A nanobody against the ARID domain of human ARID5B

The target was the ARID domain of human AT-rich interactive domain-containing protein 5B: RADEQAFLVALYKYMKERKTPIERIPYLGFKQINLWTMFQAAQKLGGYETITARRQWKHIYDELGGNPGSTSAATCTRRHYERLILPYERFIK

The starting binder was a 115-residue nanobody: QLQLVESGGGLVQAGGSMRLSCAASRNIIDLEMGWHRQAPGKQRELVAKIINGITDYADSVKGRFTISRDNTKNTVYLQMNSLKVEDTAVYYCAASDYSRDILYWGQGTQVTVSS

Predicted structure:
């Protein structure tokens, strides 16, 4: 929880300074994505490049609690990560 | 642009049944459809959702409510059985377009369950 807040503050600050502010959090169906959960799940799998190379974005979607009936879920999840988190991920490496 | 219009609400005795309908203005086959409700003084909550035949329900309605859809009519249904006073709420039809990251909401239909 404290780690989640620290992450969100750092992420929002970095993206704003980068001139790509996060203006809203996208939905996973009817529930907003938890950006901390998405980031942590991605870090566990080795980060953006590794997840993409191994075609594991469906695993991230499932970790976020997505409905298994969605057929576009992996692609949509990757695009949200690219837009909202990836610049920050690359910044802290 | 997607318009959603709910119907079928009204007054019902506890223990009774009611079916809500949601008419969509265009094809909904690729959308996740859902029903939410908001009771007086409470936050809006997900009740049921469906995509590609896969359904999920709030714990408070499992076994009593059934979501279904008829893609040829662009219509989603919520069959509500064994209704309780705590099911009293405004019920909203909703649609989620994953690819565009857009949520659409209907205007709501009132369901009132009297004891």
């Amino acid at each position: 929880r404290a780690d989640e807040q620290a992450f969100l503050v750092a992420l929002y600050k970095y993206m704003k300074e980068r001139k790509t502010p996060i203006e809203r959090i996208p939905y996973l169906g009817f529930k907003q994505i938890n950006l901390w959960t998405m980031f942590q799940a991605a870090q566990k799998l080795g980060g953006y490049e590794t997840i993409t190379a191994r075609r594991q974005w469906k695993h991230i979607y499932d970790e976020l609690g997505g409905n298994p009936g969605s057929t576009s879920a992996a692609t949509c999840t990757r695009r949200h990560y690219e837009r909202l988190i990836l610049p920050y991920e690359r910044f802290i490496k | 642009q997607l318009q959603l219009v709910e119907s079928g609400g009204g007054l019902v005795q506890a223990g009774g049944s009611m079916r809500l309908s949601c008419a969509a203005s265009r094809n909904i086959i690729d959308l996740e459809m859902g029903w939410h409700r908001q009771a007086p003084g409470k936050q809006r909550e997900l009740v049921a959702k469906i995509i590609n035949g896969i359904t999920d329900y709030a714990d408070s309605v499992k076994g009593r409510f059934t979501i279904s859809r008829d893609n040829t009519k662009n219509t989603v249904y919520l069959q509500m059985n064994s209704l309780k006073v705590e099911d009293t709420a405004v019920y909203y039809c909703a649609a989620s377009d994953y690819s565009r990251d857009i949520l659409y909401w209907g205007q709501g239909t009132q369901v009132t369950v009297s004891s």

Residues are numbered sequentially along each chain, without an antibody numbering scheme. All structures and effects on binding were computed, not measured, and reflect how a predicted interface was judged.

The site lay mainly on two target loops, one bearing Arg24 to Phe30 and the other Asn67 to Ser70, with Tyr61 and His80 on nearby helices. Target Phe30 was surrounded by the binder's Glu32 in CDR1, His36 and Leu46 in the framework, Lys49 in CDR2, and Ala94, Ser96 and Leu103 in CDR3. CDR3 also ran along the first loop, while CDR2 met the second. Each step made substitutions in the best binder so far, called the parent sequence.

The first step was M33S/S96R/Y98V. Met33 in CDR1 had grazed target Phe30, while Ser96 and Tyr98 in CDR3 had hydrogen-bonded to the target's Gly29 backbone and Tyr61, respectively. Under these substitutions, predicted affinity fell sharply. No reliable pose emerged. A bulky arginine and a short, nonpolar valine may have disrupted both hydrogen bonds, but their effects could not be separated.

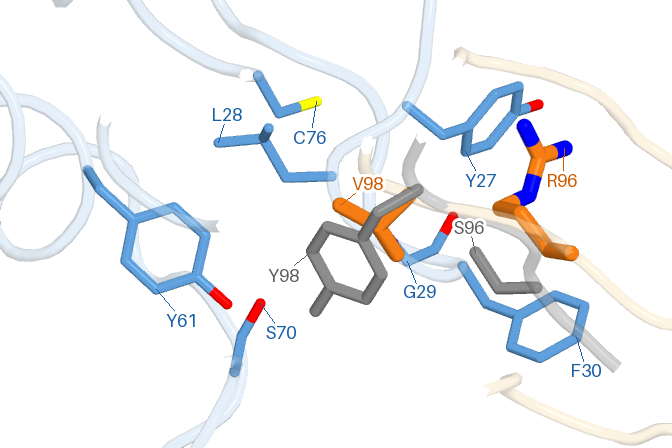
Y98V and S96R, with old side chains in gray, new ones in orange, and target residues including Gly29, Phe30 and Tyr61 in blue. Dashes in these pictures mark polar contacts in a single prediction; the text goes by what most predictions agree on, which may be fewer bonds.

Next came G34M/I51Q. Gly34 in CDR1 had lain at the edge of target Phe30, and Ile51 in CDR2 had rested against target Asn67, Gly69 and Ser70. This binder was predicted to underperform the parent sequence by a wide margin. Its placement was uncertain, perhaps because a side chain at position 34 took up room needed by the target's phenyl ring.

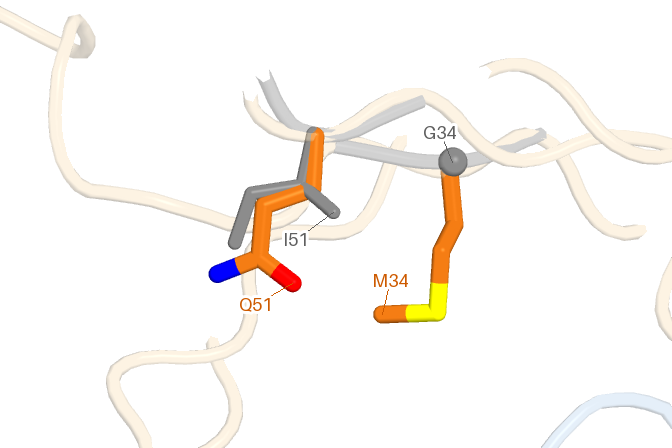
I51Q and G34M, with the parent binder laid onto the new pose.

In I54L/L103V, the CDR2 residue Ile54 had contacted target Asn67, Pro68 and Gly69, and Leu103 in CDR3 had contacted target Tyr27 and Phe30. The variant was set aside, since the prediction was that it probably bound worse. Val103 kept both partners, but Leu54 reached only target Pro68, and binder Asp101 lost its backbone hydrogen bond to target Arg24. Even these conservative exchanges may have loosened the fit.

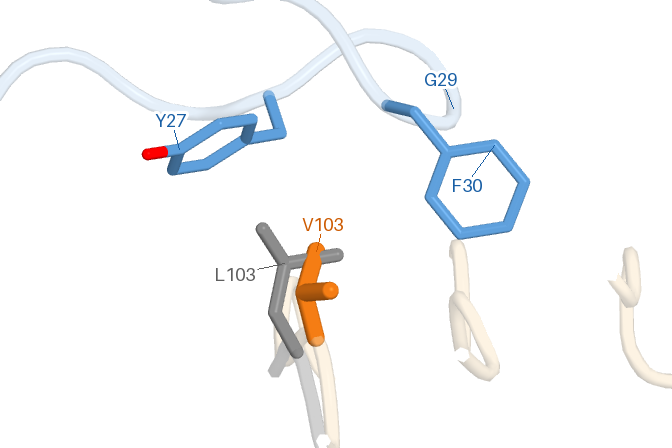
L103V beside target Tyr27, Gly29 and Phe30.

The fourth step, E32N/I54N/A95M, involved all three CDRs. Glu32 had touched target Phe30 and hydrogen-bonded to Asn67, Ile54 had lain along the second target loop, and Ala95 had brushed target Phe30. With these substitutions, the binder was expected to bind far less tightly. It adopted no dependable pose, so contacts could not identify the cause.

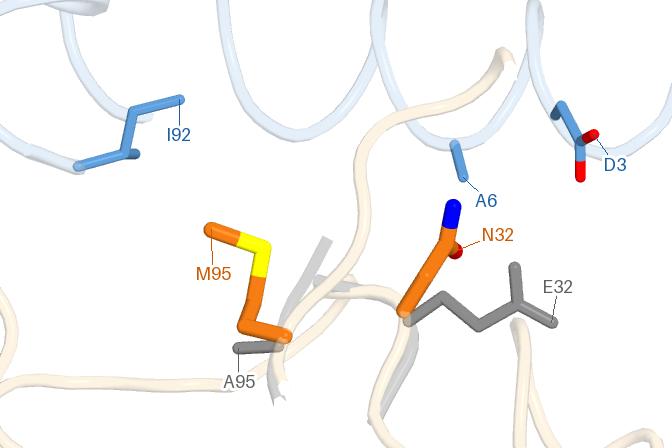
E32N and A95M with target Asp3, Ala6 and Ile92, the parent binder laid onto the new pose.

M33V/G34I/L103W altered three neighbors of target Phe30: Met33 and Gly34 had only skimmed it, whereas Leu103 had packed against it. Following this step, predicted binding was much weaker. The complex could not be modelled with confidence. Added bulk at positions 34 and 103 plausibly crowded the space around the ring.

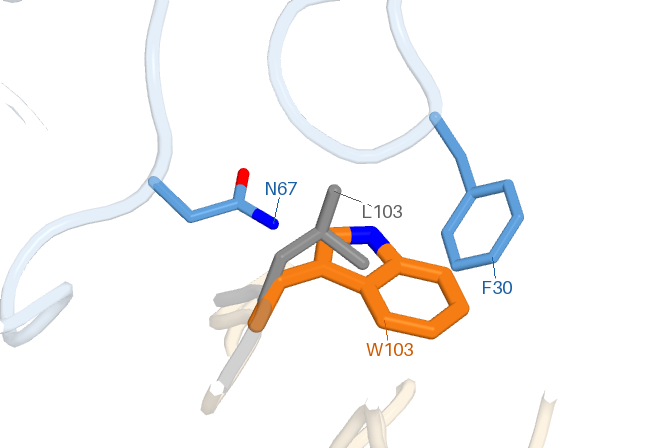
L103W with target Phe30 and Asn67, the parent binder laid onto the new pose.

The sixth step was N52G/Y98H. Asn52 in CDR2 had hydrogen-bonded to the backbone of target Gly69, and Tyr98 had sat among target Leu28, Gly29, Tyr61 and Ser70. Under this pair, computed affinity dropped steeply. No trustworthy pose was found, possibly because hydrogen bonds from two CDRs were disturbed at once.

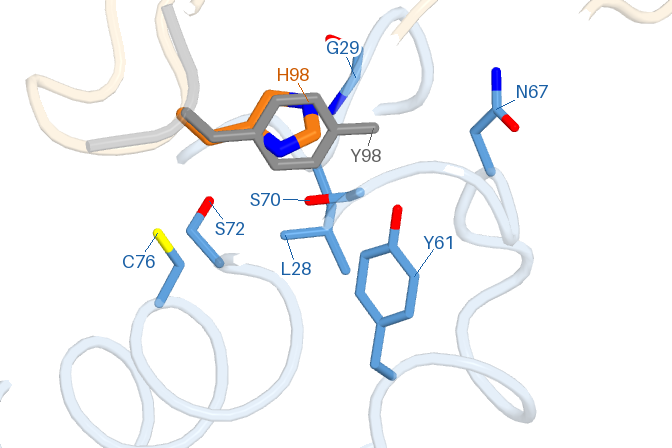
Y98H among target residues including Leu28, Tyr61 and Ser70.

Y98Q/S99E/D101G was confined to CDR3. Tyr98 had hydrogen-bonded to target Tyr61, and Ser99 had grazed target Cys76. Asp101 had formed a salt bridge with target Arg24, touched Pro26 and His80, and hydrogen-bonded to the Tyr27 backbone. The resulting binder was predicted to outbind the parent sequence by a large margin, and replaced it.

Gln98 hydrogen-bonded to the target's Tyr61, Ser70 and Gly29 backbone, and through its own backbone to target His80. Glu99 rested on target Cys76. Gly101 paired backbone to backbone with target Tyr27, and the backbones of both Arg100 and Gly101 bonded to target Arg24. Glycine probably let the main chains fit together well enough to outweigh the lost salt bridge, although credit belonged to the three substitutions jointly.

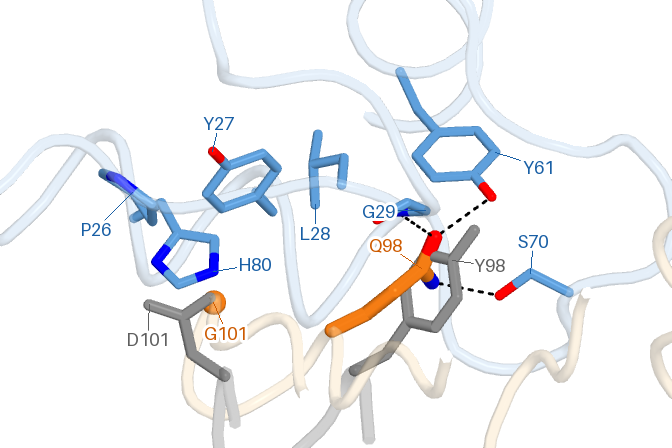
Y98Q and D101G with target residues including Tyr27, Gly29, Tyr61 and His80.

R100D/G101L then changed the two CDR3 residues whose backbones held target Arg24. The variant was dropped, as its modelled binding was far worse. Both bonds to that arginine vanished, and Asp100 scarcely reached target His80 and Arg83. Leu101 kept the backbone pairing and packed against target Pro26, Tyr27, Ile33 and His80, but this nonpolar contact apparently did not repay the loss.

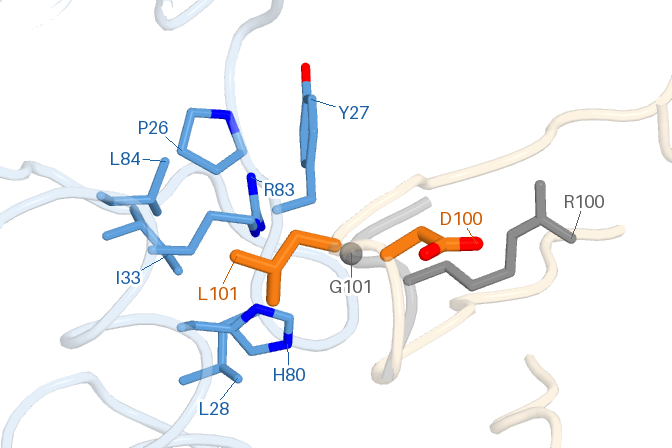
G101L and R100D near target Pro26, Tyr27, Ile33, His80 and Arg83.

The ninth step, E99S/G101D/L103A, restored two starting residues and shortened a third. Glu99 had touched target Cys76, Gly101 had bonded to target Arg24 and Tyr27, and Leu103 had covered target Tyr27 and Phe30. With these substitutions, the binder was expected to bind much less tightly. No convincing pose remained. Undoing part of the CDR3 arrangement while trimming a hydrophobic contact may have removed too much support.

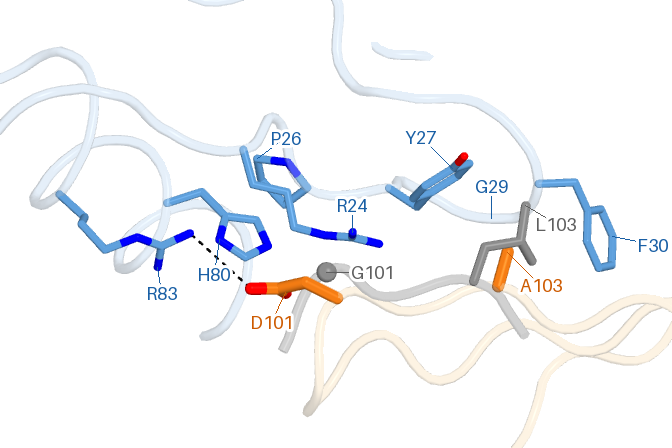
G101D and L103A with target residues including Arg24, Tyr27 and Phe30.

In M33L/Q98H, Met33 had been marginal to target Phe30, while Gln98 had made several hydrogen bonds around target Tyr61. Following this step, the binder was predicted to bind slightly more strongly, and it became the parent sequence. Leu33 stayed marginal. His98 gave up the hydrogen bonds to target Tyr61 and Ser70, kept those to Gly29 and His80, and packed against Leu28, Tyr61 and Cys76. A compact polar ring may have filled this recess better. Histidine had also appeared in the sixth step, so that loss probably reflected N52G or the earlier CDR3.

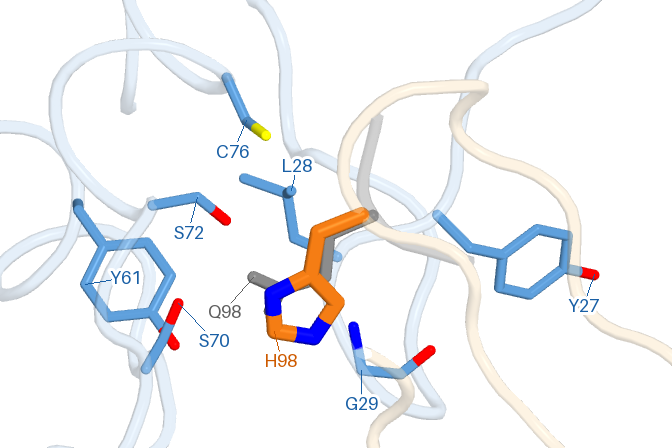
Q98H among target residues including Leu28, Gly29, Tyr61 and Cys76.

I54A/L103F shortened Ile54, which now touched target Gly69, and enlarged Leu103, which lay on target Tyr27 and Phe30. Under these substitutions, predicted affinity went down. Ala54 made no lasting contact, while Phe103 retained both partners. New hydrogen bonds appeared elsewhere, but binder Glu32 no longer packed against target Phe30 and Asn67, nor binder Ile51 against target Gly69. Either substitution could have unsettled this packing.

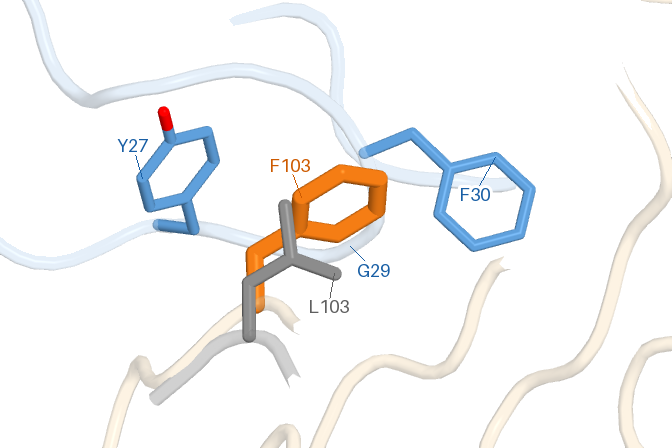
L103F beside target Tyr27, Gly29 and Phe30.

The twelfth step was H98E/E99R/G101D. His98 had occupied the recess by target Tyr61, Glu99 in this parent had formed a salt bridge with target Arg79, and Gly101 had paired with target Tyr27. The new binder underperformed the parent sequence in the prediction. Glu98 made several hydrogen bonds, Arg99 turned to target Thr71 and Ser72, and Asp101 regained its salt bridge with target Arg24. These gains seemingly counted for less than the lost bridge to target Arg79 and the lost bonds from the binder's backbone at positions 100 and 101.

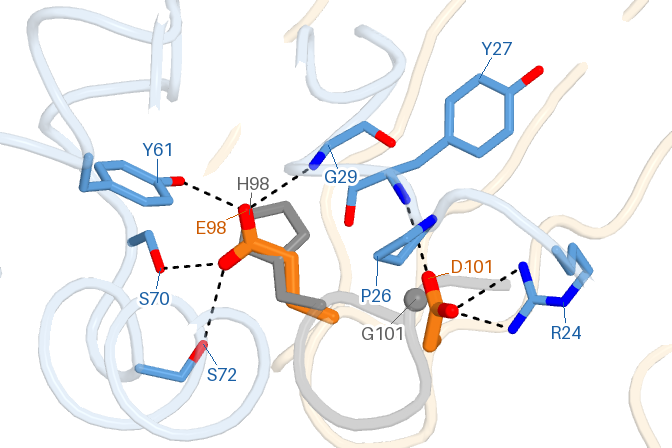
H98E and G101D with target residues including Arg24, Tyr27, Tyr61 and Ser72.

E32M/I51H/G101M replaced Glu32, a hydrogen-bond partner of target Asn67, along with Ile51 on the same target loop and Gly101 beside target Arg24 and Tyr27. The variant was discarded, with far worse predicted binding. The pose shifted. Met101 reached target Pro26, Ile33, Tyr61, Thr77 and His80 but lacked the bond to Arg24. His51 bonded to target Asn67, which Met32 did not, and binder Asn52 and Ile54 left target Gly69. Accommodating the larger side chains may have pulled CDR2 out of register.

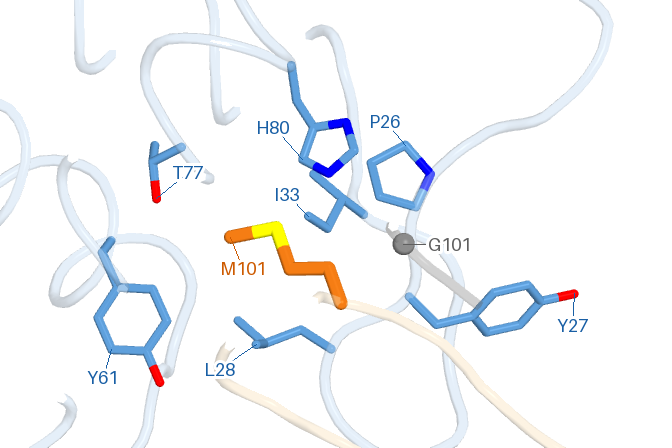
G101M among target residues including Pro26, Ile33, Tyr61 and His80.

L33V/I102E changed two peripheral residues: Leu33 had grazed target Phe30, and Ile102 in CDR3 had grazed target Arg24 and Tyr27. With this pair, the binder was expected to bind less tightly. Val33 remained peripheral and Glu102 gained a salt bridge with target Arg24, so the contacts did not explain the decline. In general, exposed salt bridges may barely repay the cost of shedding water.

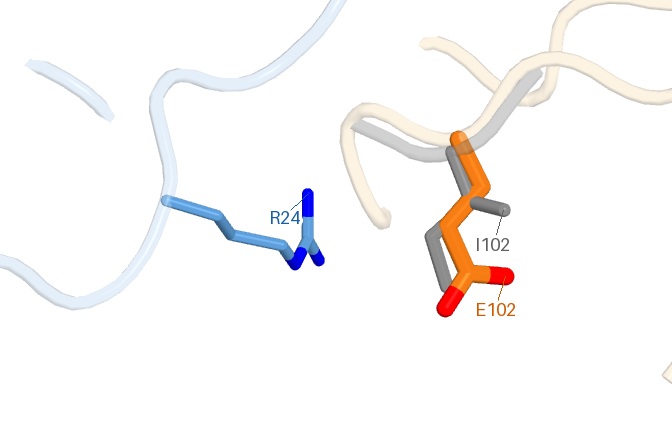
I102E beside target Arg24.

In G53T/I102L, Gly53 in CDR2 had made no lasting target contact, and Ile102 had only brushed the first target loop. Following these substitutions, modelled binding was slightly stronger, and both were carried forward. Thr53 stayed clear of the target, while Leu102 packed against target Arg24. Leucine may have fitted the arginine's side chain better, though an indirect effect of Thr53 could not be excluded.

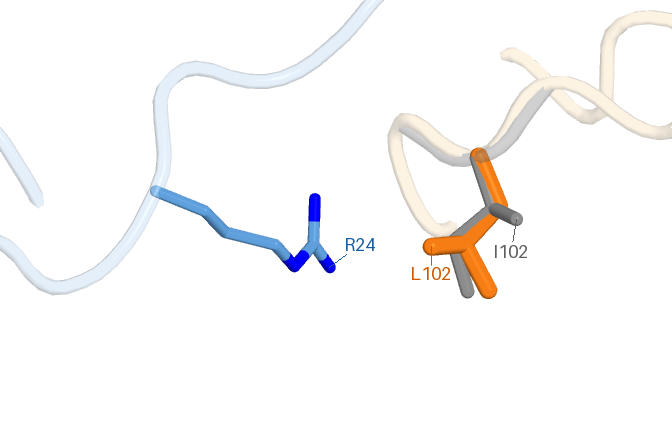
I102L beside target Arg24.

I51Q/I54T made two CDR2 residues polar. Ile51 had touched target Asn67, Gly69 and Ser70, and Ile54 had touched target Gly69. Under this pair, predicted affinity held about steady, and the parent sequence was retained. Gln51 kept target Gly69 and Ser70, and Thr54 kept Gly69, although binder His98 lost its packing against target Tyr61. The polar target loop apparently did not require hydrophobic partners. This also cast suspicion on G34M in the second step, albeit in a different parent.

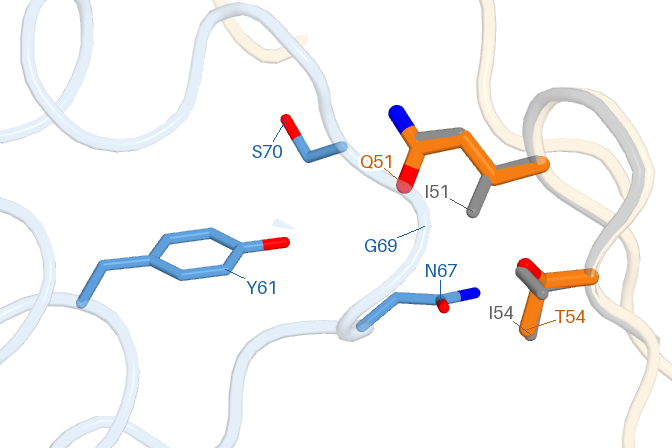
I51Q and I54T with target Tyr61, Asn67, Gly69 and Ser70.

The best design overall carried M33L/G53T/Y98H/S99E/D101G/I102L. Its interface was modelled with confidence, and it was predicted to bind far better than the starting nanobody.

Its sequence was: QLQLVESGGGLVQAGGSMRLSCAASRNIIDLELGWHRQAPGKQRELVAKIINTITDYADSVKGRFTISRDNTKNTVYLQMNSLKVEDTAVYYCAASDHERGLLYWGQGTQVTVSS

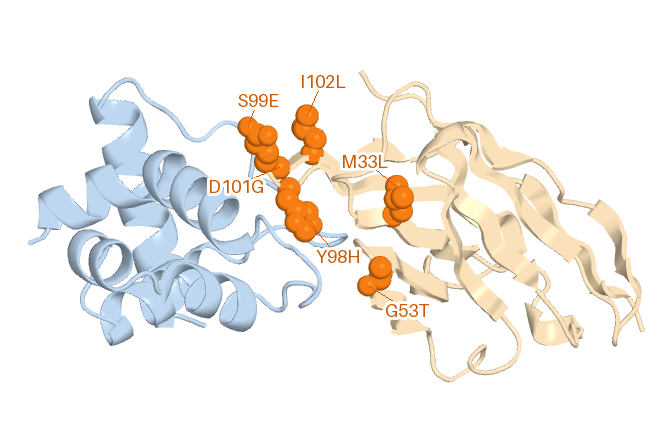
The final complex, with the target in pale blue, the binder in pale orange, and side chains that differ from the start as orange spheres.

The predictions favored a binder that enclosed target Phe30 and laid its CDR3 backbone against target Arg24 and Tyr27. On the binder, this meant glycine at 101, histidine or glutamine at 98 to hydrogen-bond with target Gly29, glutamate at 99 opposite target Arg79, and leucine at 103, with a tentative preference for leucine at 102. Binder Glu32, Gly34, Asn52 and Ser96 were best retained, whereas positions 51 and 54 tolerated glutamine and threonine.

The predictions disfavored variants with bulk at binder position 34, aspartate or a large side chain in place of Gly101, or a smaller or larger residue in place of Leu103. Because substitutions always came in groups, these preferences remained inferences. Across the series, extra salt bridges and nonpolar contacts did not improve predicted binding when the backbone hydrogen bonds of CDR3 were lost along the way.